Engineer: The target is the bacterial small ribosomal subunit protein bS20: MPHNKSCKKRVKTNEVRRQRNAARGSRMRHTLRDSRTMVQGATEALGDEQLGQVQLTAALLDRMHSKGLIHRNKAARLKSRLVRQAAAAGKN
The starting nanobody is: QVQLVESGGGLVQAEGSLRLSCLVSGDISDNAFMGWYRQAPGKQREFVARILGEDATQYADSVRGRFTISKDNSKKTLYLQMGSLQPEDTAVYYCRLLGFGAYWGQGTQVTVSS

Predicted starting complex, target first:
Amino acid sequence: MPHNKSCKKRVKTNEVRRQRNAARGSRMRHTLRDSRTMVQGATEALGDEQLGQVQLTAALLDRMHSKGLIHRNKAARLKSRLVRQAAAAGKN
Amino acid sequence: QVQLVESGGGLVQAEGSLRLSCLVSGDISDNAFMGWYRQAPGKQREFVARILGEDATQYADSVRGRFTISKDNSKKTLYLQMGSLQPEDTAVYYCRLLGFGAYWGQGTQVTVSS
């Protein structure tokens, strides 16, 4: 009688993948929240370092789409909104 | 790896125009944050203009209305159209890619004579 070893391996591999994707999702949400807070709280135009953080967040959204964790349209919408807010920060 | 090569600088009389180009070699996102900066002799490098992602732009107050930043993603080229040039615009102009380790080009000299 063959032993069903592939079933046990598949269950363990699925759990590792699920935990990795949850961590990626949590990191994305945290990074996006930090960037939004920085942009919305700005009283002056953003400098290069702050804009660099916005660019890194935009790159993270691209990677999340590339990994299949968010849809193309969601990634594009989140990036466009964040970038436009960053460009307008500090204007009054 | 990413390389930035500025060109289009030169000597021009006051009220003249120049267009600077920055050719980007390597893989860049269509969302790349890019900009132009300048450094006059004995001064710190200062911001001139930025384009953020697709089409959001920012300008230093000293160049607003006179300079226009744009890019052509198909040519991987960033542009700075400079009009109504004044002697105070004399500087080395640098192209910059923001984000991932913020990279600079070698610079191109712009000299505006009175």
How does it sit?

Analyst: Against a mostly helical surface. Every structure here is computed, and every verdict on binding is a prediction, not a measurement. Numbering runs sequentially along each chain. The binder's Tyr37, Arg50 and Arg96 make polar contacts with target Asp48. In CDR1, Phe33 lies against target Leu51, Val54, Gln55 and Val83, while CDR2 reaches target Arg84 and Ala87.

Engineer: The first candidate is N31H with R50Y. Asn31 in CDR1 grazes target Gln55, Asp62 and Lys79; Arg50 in CDR2 salt-bridges target Asp48 and contacts Leu51. Should these go into affinity maturation?

Analyst: No, predicted binding falls sharply. No reliable pose emerges. Losing a positive charge beside Asp48 may contribute, though His31 could too.

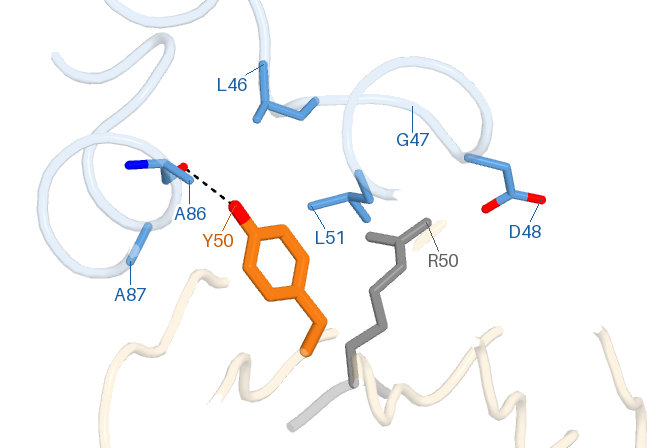
R50Y near target Asp48 and Leu51, with the old side chain gray, the new one orange and target residues blue. In every panel, a dashed line is a polar contact in that particular model; some don't hold up in repeat predictions, and the text doesn't count them.

Engineer: Next are L52K and D55Y in CDR2. Leu52 rests on target Leu51 and Ala87; Asp55 pairs with target Arg84. Would swapping them in improve our hit?

Analyst: No, it's a predicted setback, with an uncertain pose. Lysine probably suits that nonpolar patch poorly, and tyrosine cannot keep the salt bridge.

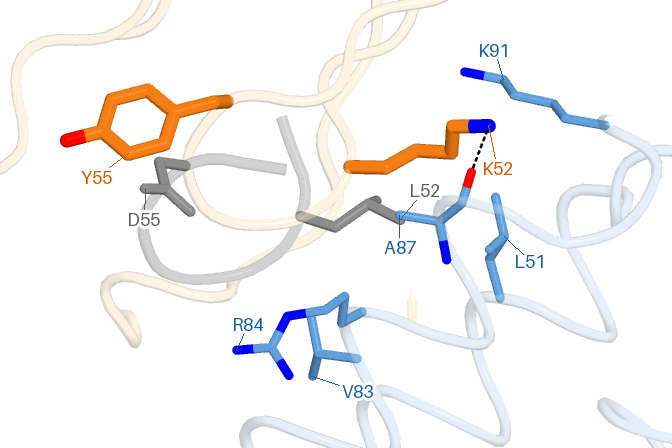
L52K and D55Y near target Leu51, Arg84 and Ala87.

Engineer: Ala56 in CDR2 only brushes target Val83 and Ala87. Does A56Y improve binding?

Analyst: Yes, in the prediction, and it becomes the running best. Tyr56 packs against target Val83, Arg84 and Ala87. The ring apparently covers enough surface to outweigh losing Asp55's salt bridge.

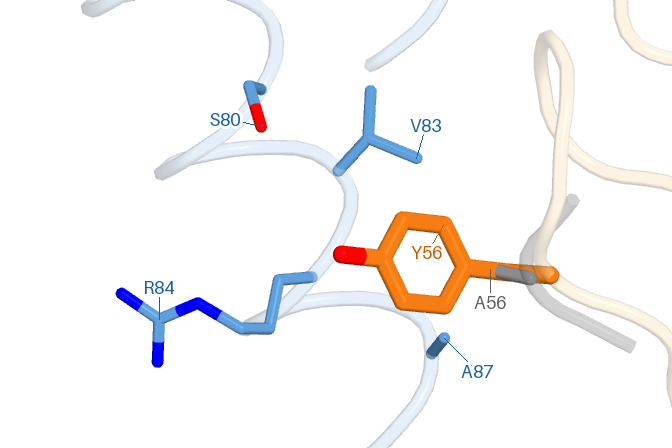
A56Y near target Val83, Arg84 and Ala87.

Engineer: F33L and L52W change the ring over target Leu51, Val54, Gln55 and Val83, and the leucine against Leu51 and Ala87. Do they belong in maturation?

Analyst: No, they seem to undermine modelled binding. Leu33 keeps only Leu51 and Gln55. Trp52 takes over Val54 and Val83 and hydrogen-bonds to Gln55, but the binder's Tyr56 loses Val83 and Arg84, suggesting the bulk unsettles CDR2.

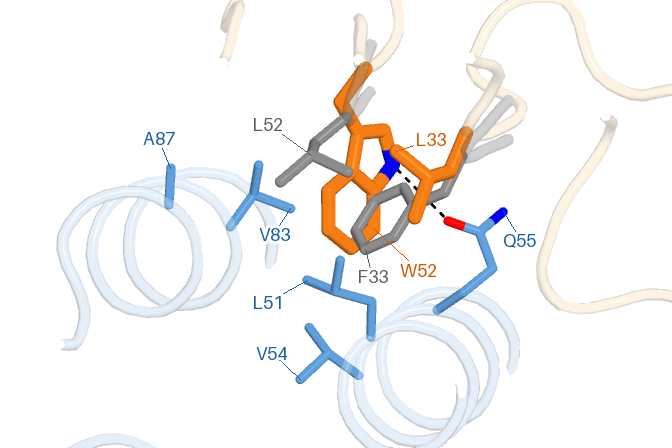
F33L and L52W near target Leu51, Val54, Gln55 and Val83.

Engineer: F33W enlarges that same ring, and G99S replaces a CDR3 glycine skimming target Gly52, Gln55 and Leu56. Would this candidate improve on the running best?

Analyst: No, it's a major predicted setback. The complex has no dependable arrangement. Both replacements add bulk near target Gln55, so crowding is plausible.

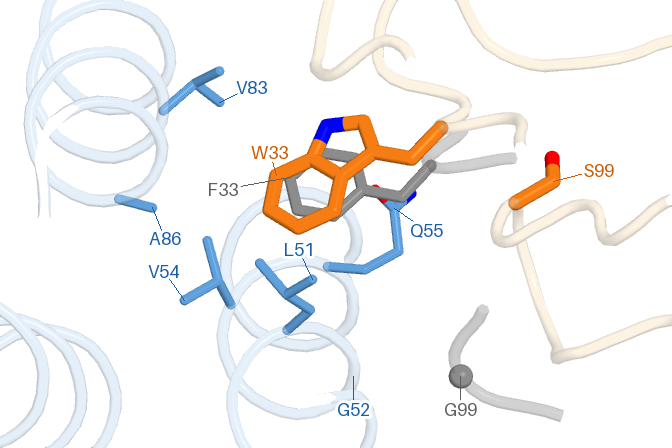
F33W and G99S near target Leu51, Gly52 and Gln55.

Engineer: Glu54 in CDR2 has no lasting contact with the target. Does E54F strengthen binding?

Analyst: No, it's predicted to be roughly neutral, so it isn't kept. Phe54 does lie against target Lys79, Ser80 and Val83, but added contact evidently needn't bring a gain.

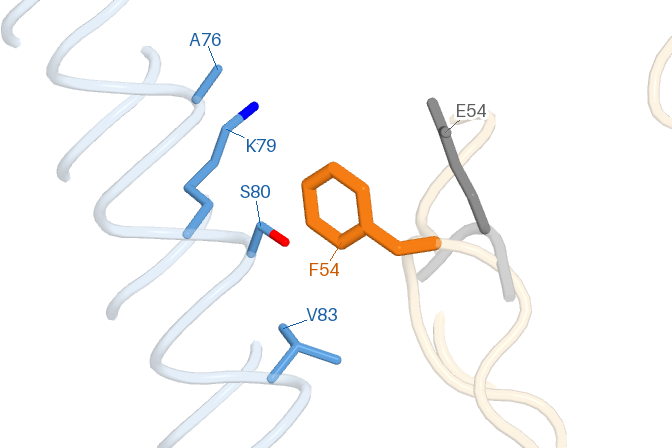
E54F near target Lys79, Ser80 and Val83.

Engineer: Arg96 and Leu98 in CDR3 both touch target Asp48, the arginine through a salt bridge. Should R96A and L98H go forward?

Analyst: No, expected binding is far weaker. No convincing pose remains. Alanine cannot pair with Asp48, a likely cost, although His98's share is unknown.

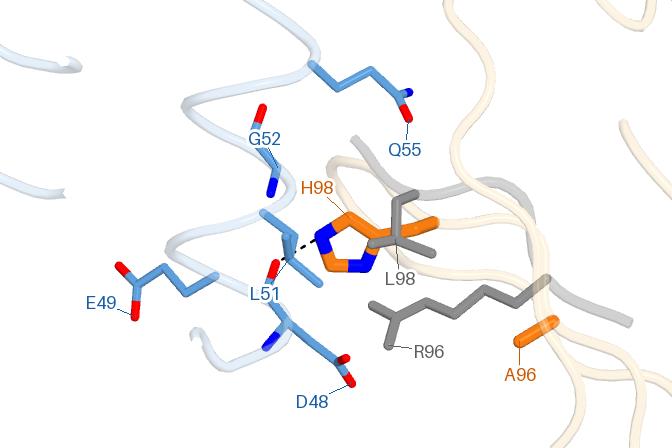
R96A and L98H near target Asp48 and Leu51.

Engineer: Consider L52F with G99R. Leu52 contacts target Leu51 and Ala87, and Gly99 sits lightly by target Gln55. Would that swap help?

Analyst: No, it's a large step back in the prediction. The placement becomes unreliable. A long, charged arginine may fit badly where glycine sits, but the pair doesn't isolate it.

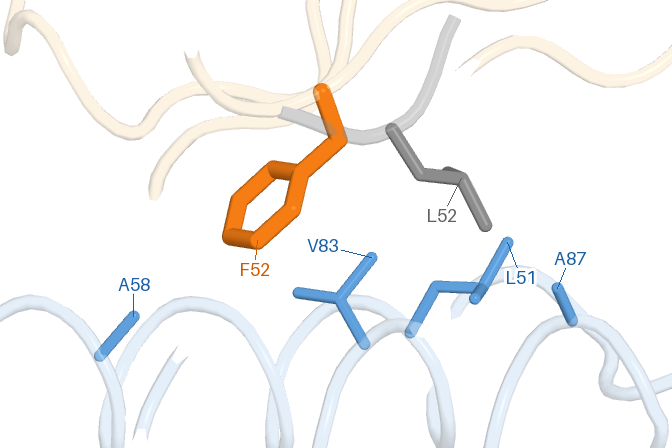
L52F near target Leu51, Val83 and Ala87.

Engineer: F33L and R96N replace the ring on the target's Leu51 patch and the arginine paired with its Asp48. Is binding better?

Analyst: No, it's predicted to be much worse, with no trustworthy pose. Leu33 keeps a pose alongside Trp52, so I suspect the lost charge at 96.

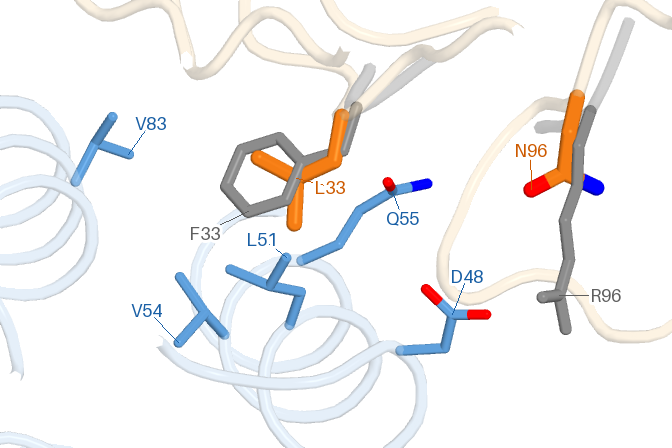
F33L and R96N near target Asp48, Leu51 and Gln55.

Engineer: Tyr56 covers target Val83, Arg84 and Ala87, and Leu98 touches target Asp48. Should Y56W and L98Y enter maturation?

Analyst: No, they appear to weaken modelled binding. Trp56 keeps the same partners, while Tyr98 shifts to target Leu51 and Gln55. The binder's Tyr37 and Arg50 lose their bonds to Asp48, which probably outweighs Asn31's new hydrogen bond to target Asp62.

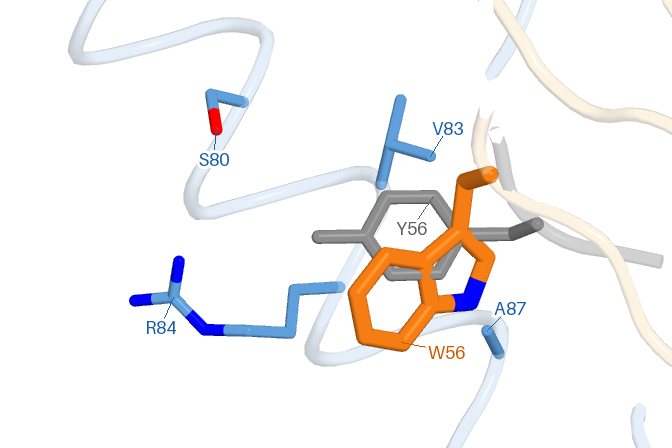
Y56W near target Val83, Arg84 and Ala87.

Engineer: Ala32 in CDR1 and Gly99 in CDR3 both graze target Gln55. Would A32G with G99P improve our hit?

Analyst: No, the prediction is a setback. Pro99 leans on Gln55, while Gly32 still hardly reaches it. The contacts don't explain the loss; altered loop flexibility might.

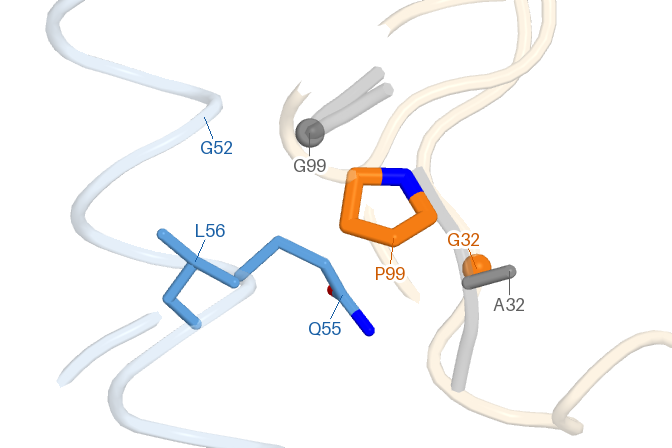
A32G and G99P near target Gly52, Gln55 and Leu56.

Engineer: Neither Gly53 nor Glu54 in CDR2 holds a steady target contact. Does G53S with E54F improve binding?

Analyst: Yes, by a wide predicted margin, making this the running best. Phe54 again meets target Lys79, Ser80 and Val83, and Ser53 just brushes Val83. The binder's Asn31 gains a backbone hydrogen bond to target Gln55, packing on Ala58 and a hydrogen bond to Asp62, although Phe33 loses its backbone bond to Gln55. Since E54F alone is neutral, serine matters, perhaps by steadying the loop with Phe54 present.

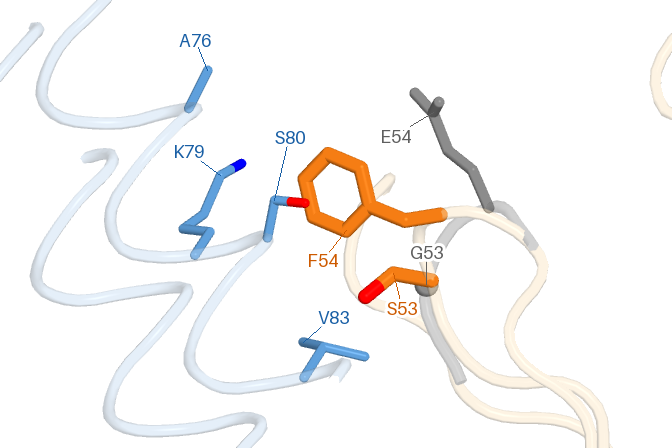
G53S and E54F near target Lys79, Ser80 and Val83.

Engineer: F33Q and Y56Q replace the rings over the target's Leu51 and Arg84 patches, both reaching Val83. Should we advance them?

Analyst: No, predicted binding drops steeply. Gln56 keeps its partners, but Gln33 loses target Val54 and Val83. Backbone hydrogen bonds from binder Asn31, Leu98 and Gly99 to target Gln55 vanish. Flexible, polar glutamines probably cover these patches less well.

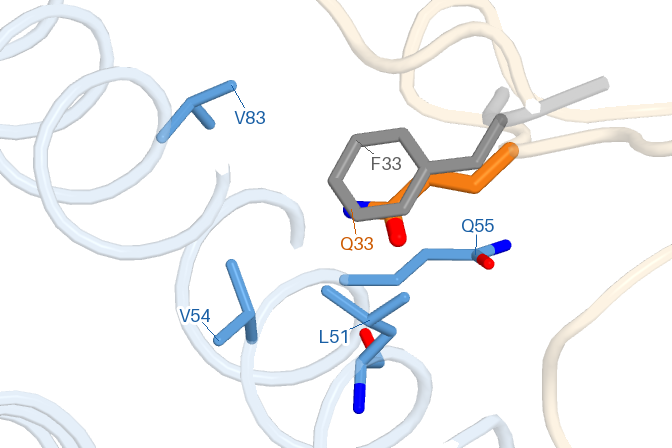
F33Q near target Leu51, Val54, Gln55 and Val83.

Engineer: Asn31 now hydrogen-bonds to target Gln55, Asp62 and Lys79, and Phe33 still covers the Leu51 patch. Would N31M with F33W beat the running best?

Analyst: No, it's expected to bind less well. Trp33 keeps phenylalanine's partners, but Met31 makes no lasting contact. Methionine lacks asparagine's hydrogen-bonding amide, a likely cause.

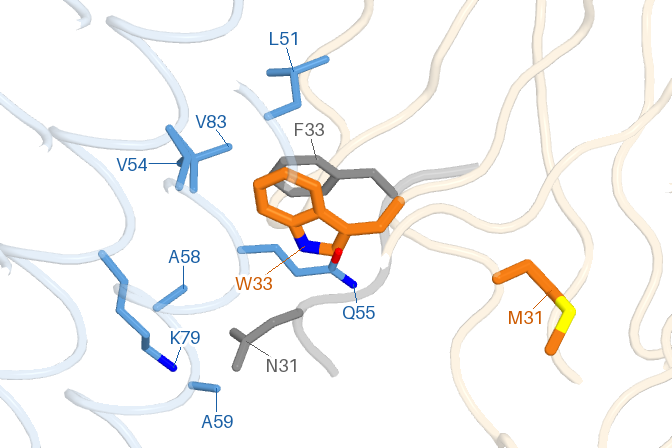
N31M and F33W near target Leu51, Gln55 and Lys79.

Engineer: Ser53 brushes target Val83; Leu98 contacts target Asp48 and Leu51, with its backbone bonded to Gln55. Do S53T and L98P improve binding?

Analyst: No, they're about neutral in the prediction and aren't kept. Both retain those contacts. The binder's Phe33 regains a backbone bond to Gln55 while Asn31 and Gly99 lose theirs, perhaps an even trade.

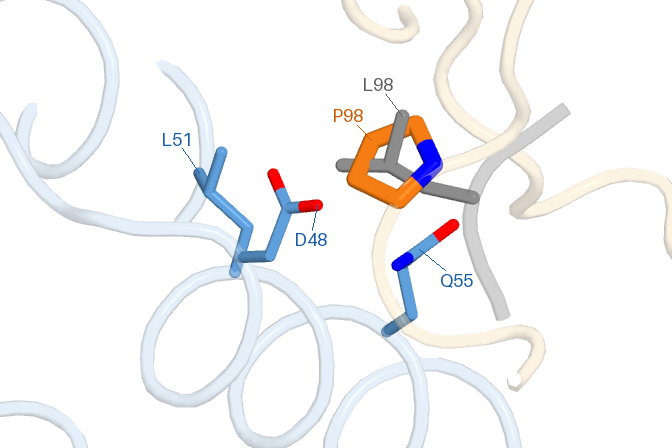
L98P near target Asp48, Leu51 and Gln55.

Engineer: Phe33 and Leu98 share target Leu51 and Gln55. Should F33Y and L98I go into maturation?

Analyst: No, modelled binding suffers. Tyr33 loses target Val54 and Val83, Ile98 loses Leu51, and Gly99's backbone bond to Gln55 goes. Even an added hydroxyl or a moved branch may disturb this fit.

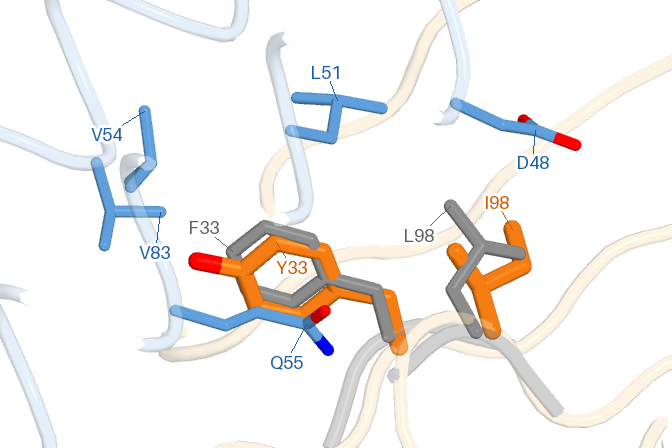
F33Y and L98I near target Leu51, Val54, Gln55 and Val83.

Engineer: Would F33P alone, replacing the ring on target Leu51, Val54, Gln55 and Val83, give a better hit?

Analyst: No, it's a severe predicted setback, without a credible pose. Proline removes the aromatic surface and constrains the backbone, and either could matter.

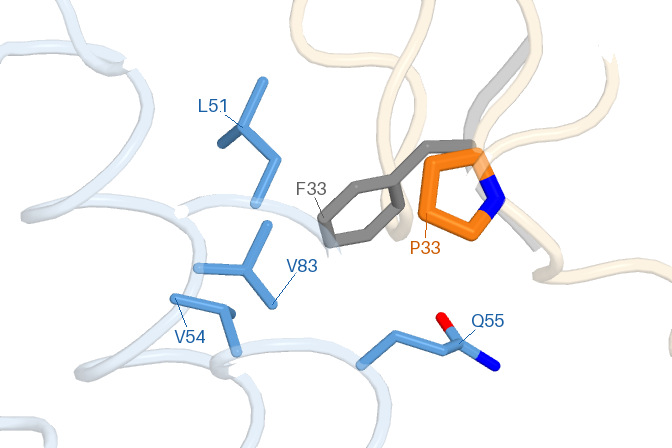
F33P near target Leu51, Val54, Gln55 and Val83.

Engineer: Leu52 now rests on target Val83 and Ala87, and Gly99's backbone bonds to target Gln55. Does L52Y with G99Q improve binding?

Analyst: Yes, as predicted here, and it becomes the running best. Tyr52 spans target Leu51, Val83 and Ala87, and Tyr56 gains a hydrogen bond to target Ser80. Gln99 only grazes Gln55, Phe33 releases Val54 and Val83, and Tyr37 loses its bond to Asp48. Broader coverage by Tyr52 may explain the gain, but neither replacement is isolated.

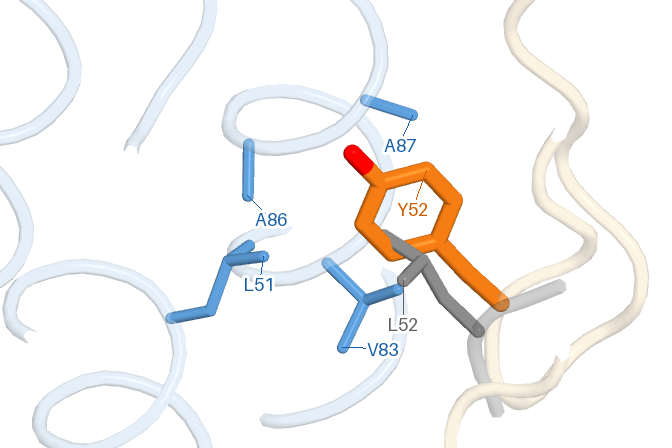
L52Y near target Leu51, Val83 and Ala87.

Engineer: Ala32 still makes only glancing contact with target Gln55. Should A32P join the maturation round?

Analyst: No, it seems to undermine predicted binding. Pro32 touches no more than alanine does. Despite small gains elsewhere, neighbouring Asn31 loses target Ala58 and its hydrogen bond to Lys79, suggesting proline reshapes CDR1.

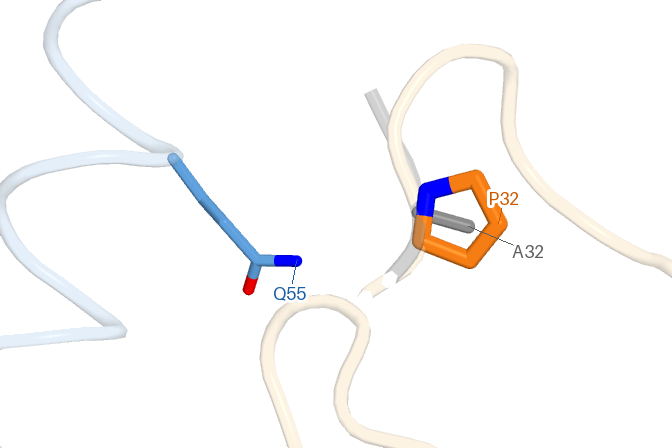
A32P near target Gln55.

Engineer: Which design is best overall?

Analyst: The one carrying L52Y, G53S, E54F, A56Y and G99Q, which has a confident modelled interface and is predicted to bind far better than the start: QVQLVESGGGLVQAEGSLRLSCLVSGDISDNAFMGWYRQAPGKQREFVARIYSFDYTQYADSVRGRFTISKDNSKKTLYLQMGSLQPEDTAVYYCRLLQFGAYWGQGTQVTVSS

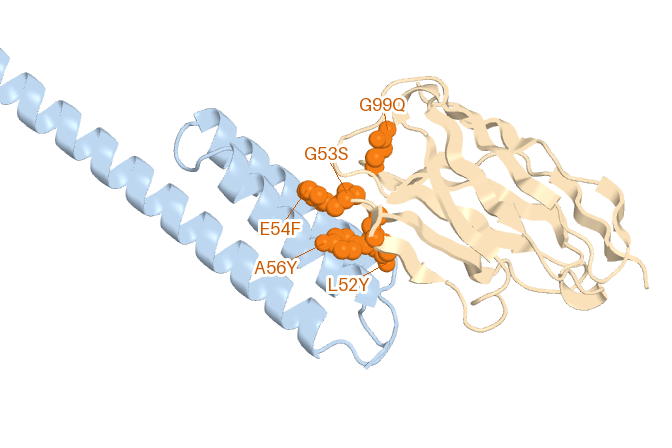
The final complex, with the target pale blue, the binder pale orange and side chains differing from the start as orange spheres.

Engineer: What does this target want from a binder?

Analyst: The predictions favor aromatic CDR2 side chains along its helical surface: Tyr52 over target Leu51, Val83 and Ala87, Phe54 against Ala76, Lys79 and Ser80, and Tyr56 on Val83 and Arg84. Phe54 pays off only when accompanied by a small polar residue at 53, where serine works and threonine seems tolerated.

They also favor the binder's Phe33 and Leu98 against target Leu51 and Gln55, Asn31 hydrogen-bonding to Gln55, Asp62 and Lys79, and positively charged Arg96 facing Asp48. Arg50 stays too, against Leu51.

Avoid proline at binder positions 32 and 33. Other replacements of Phe33, tryptophan at 52 or 56, and removal of either arginine all appear in weaker candidates, though only in pairs, so their individual costs remain uncertain.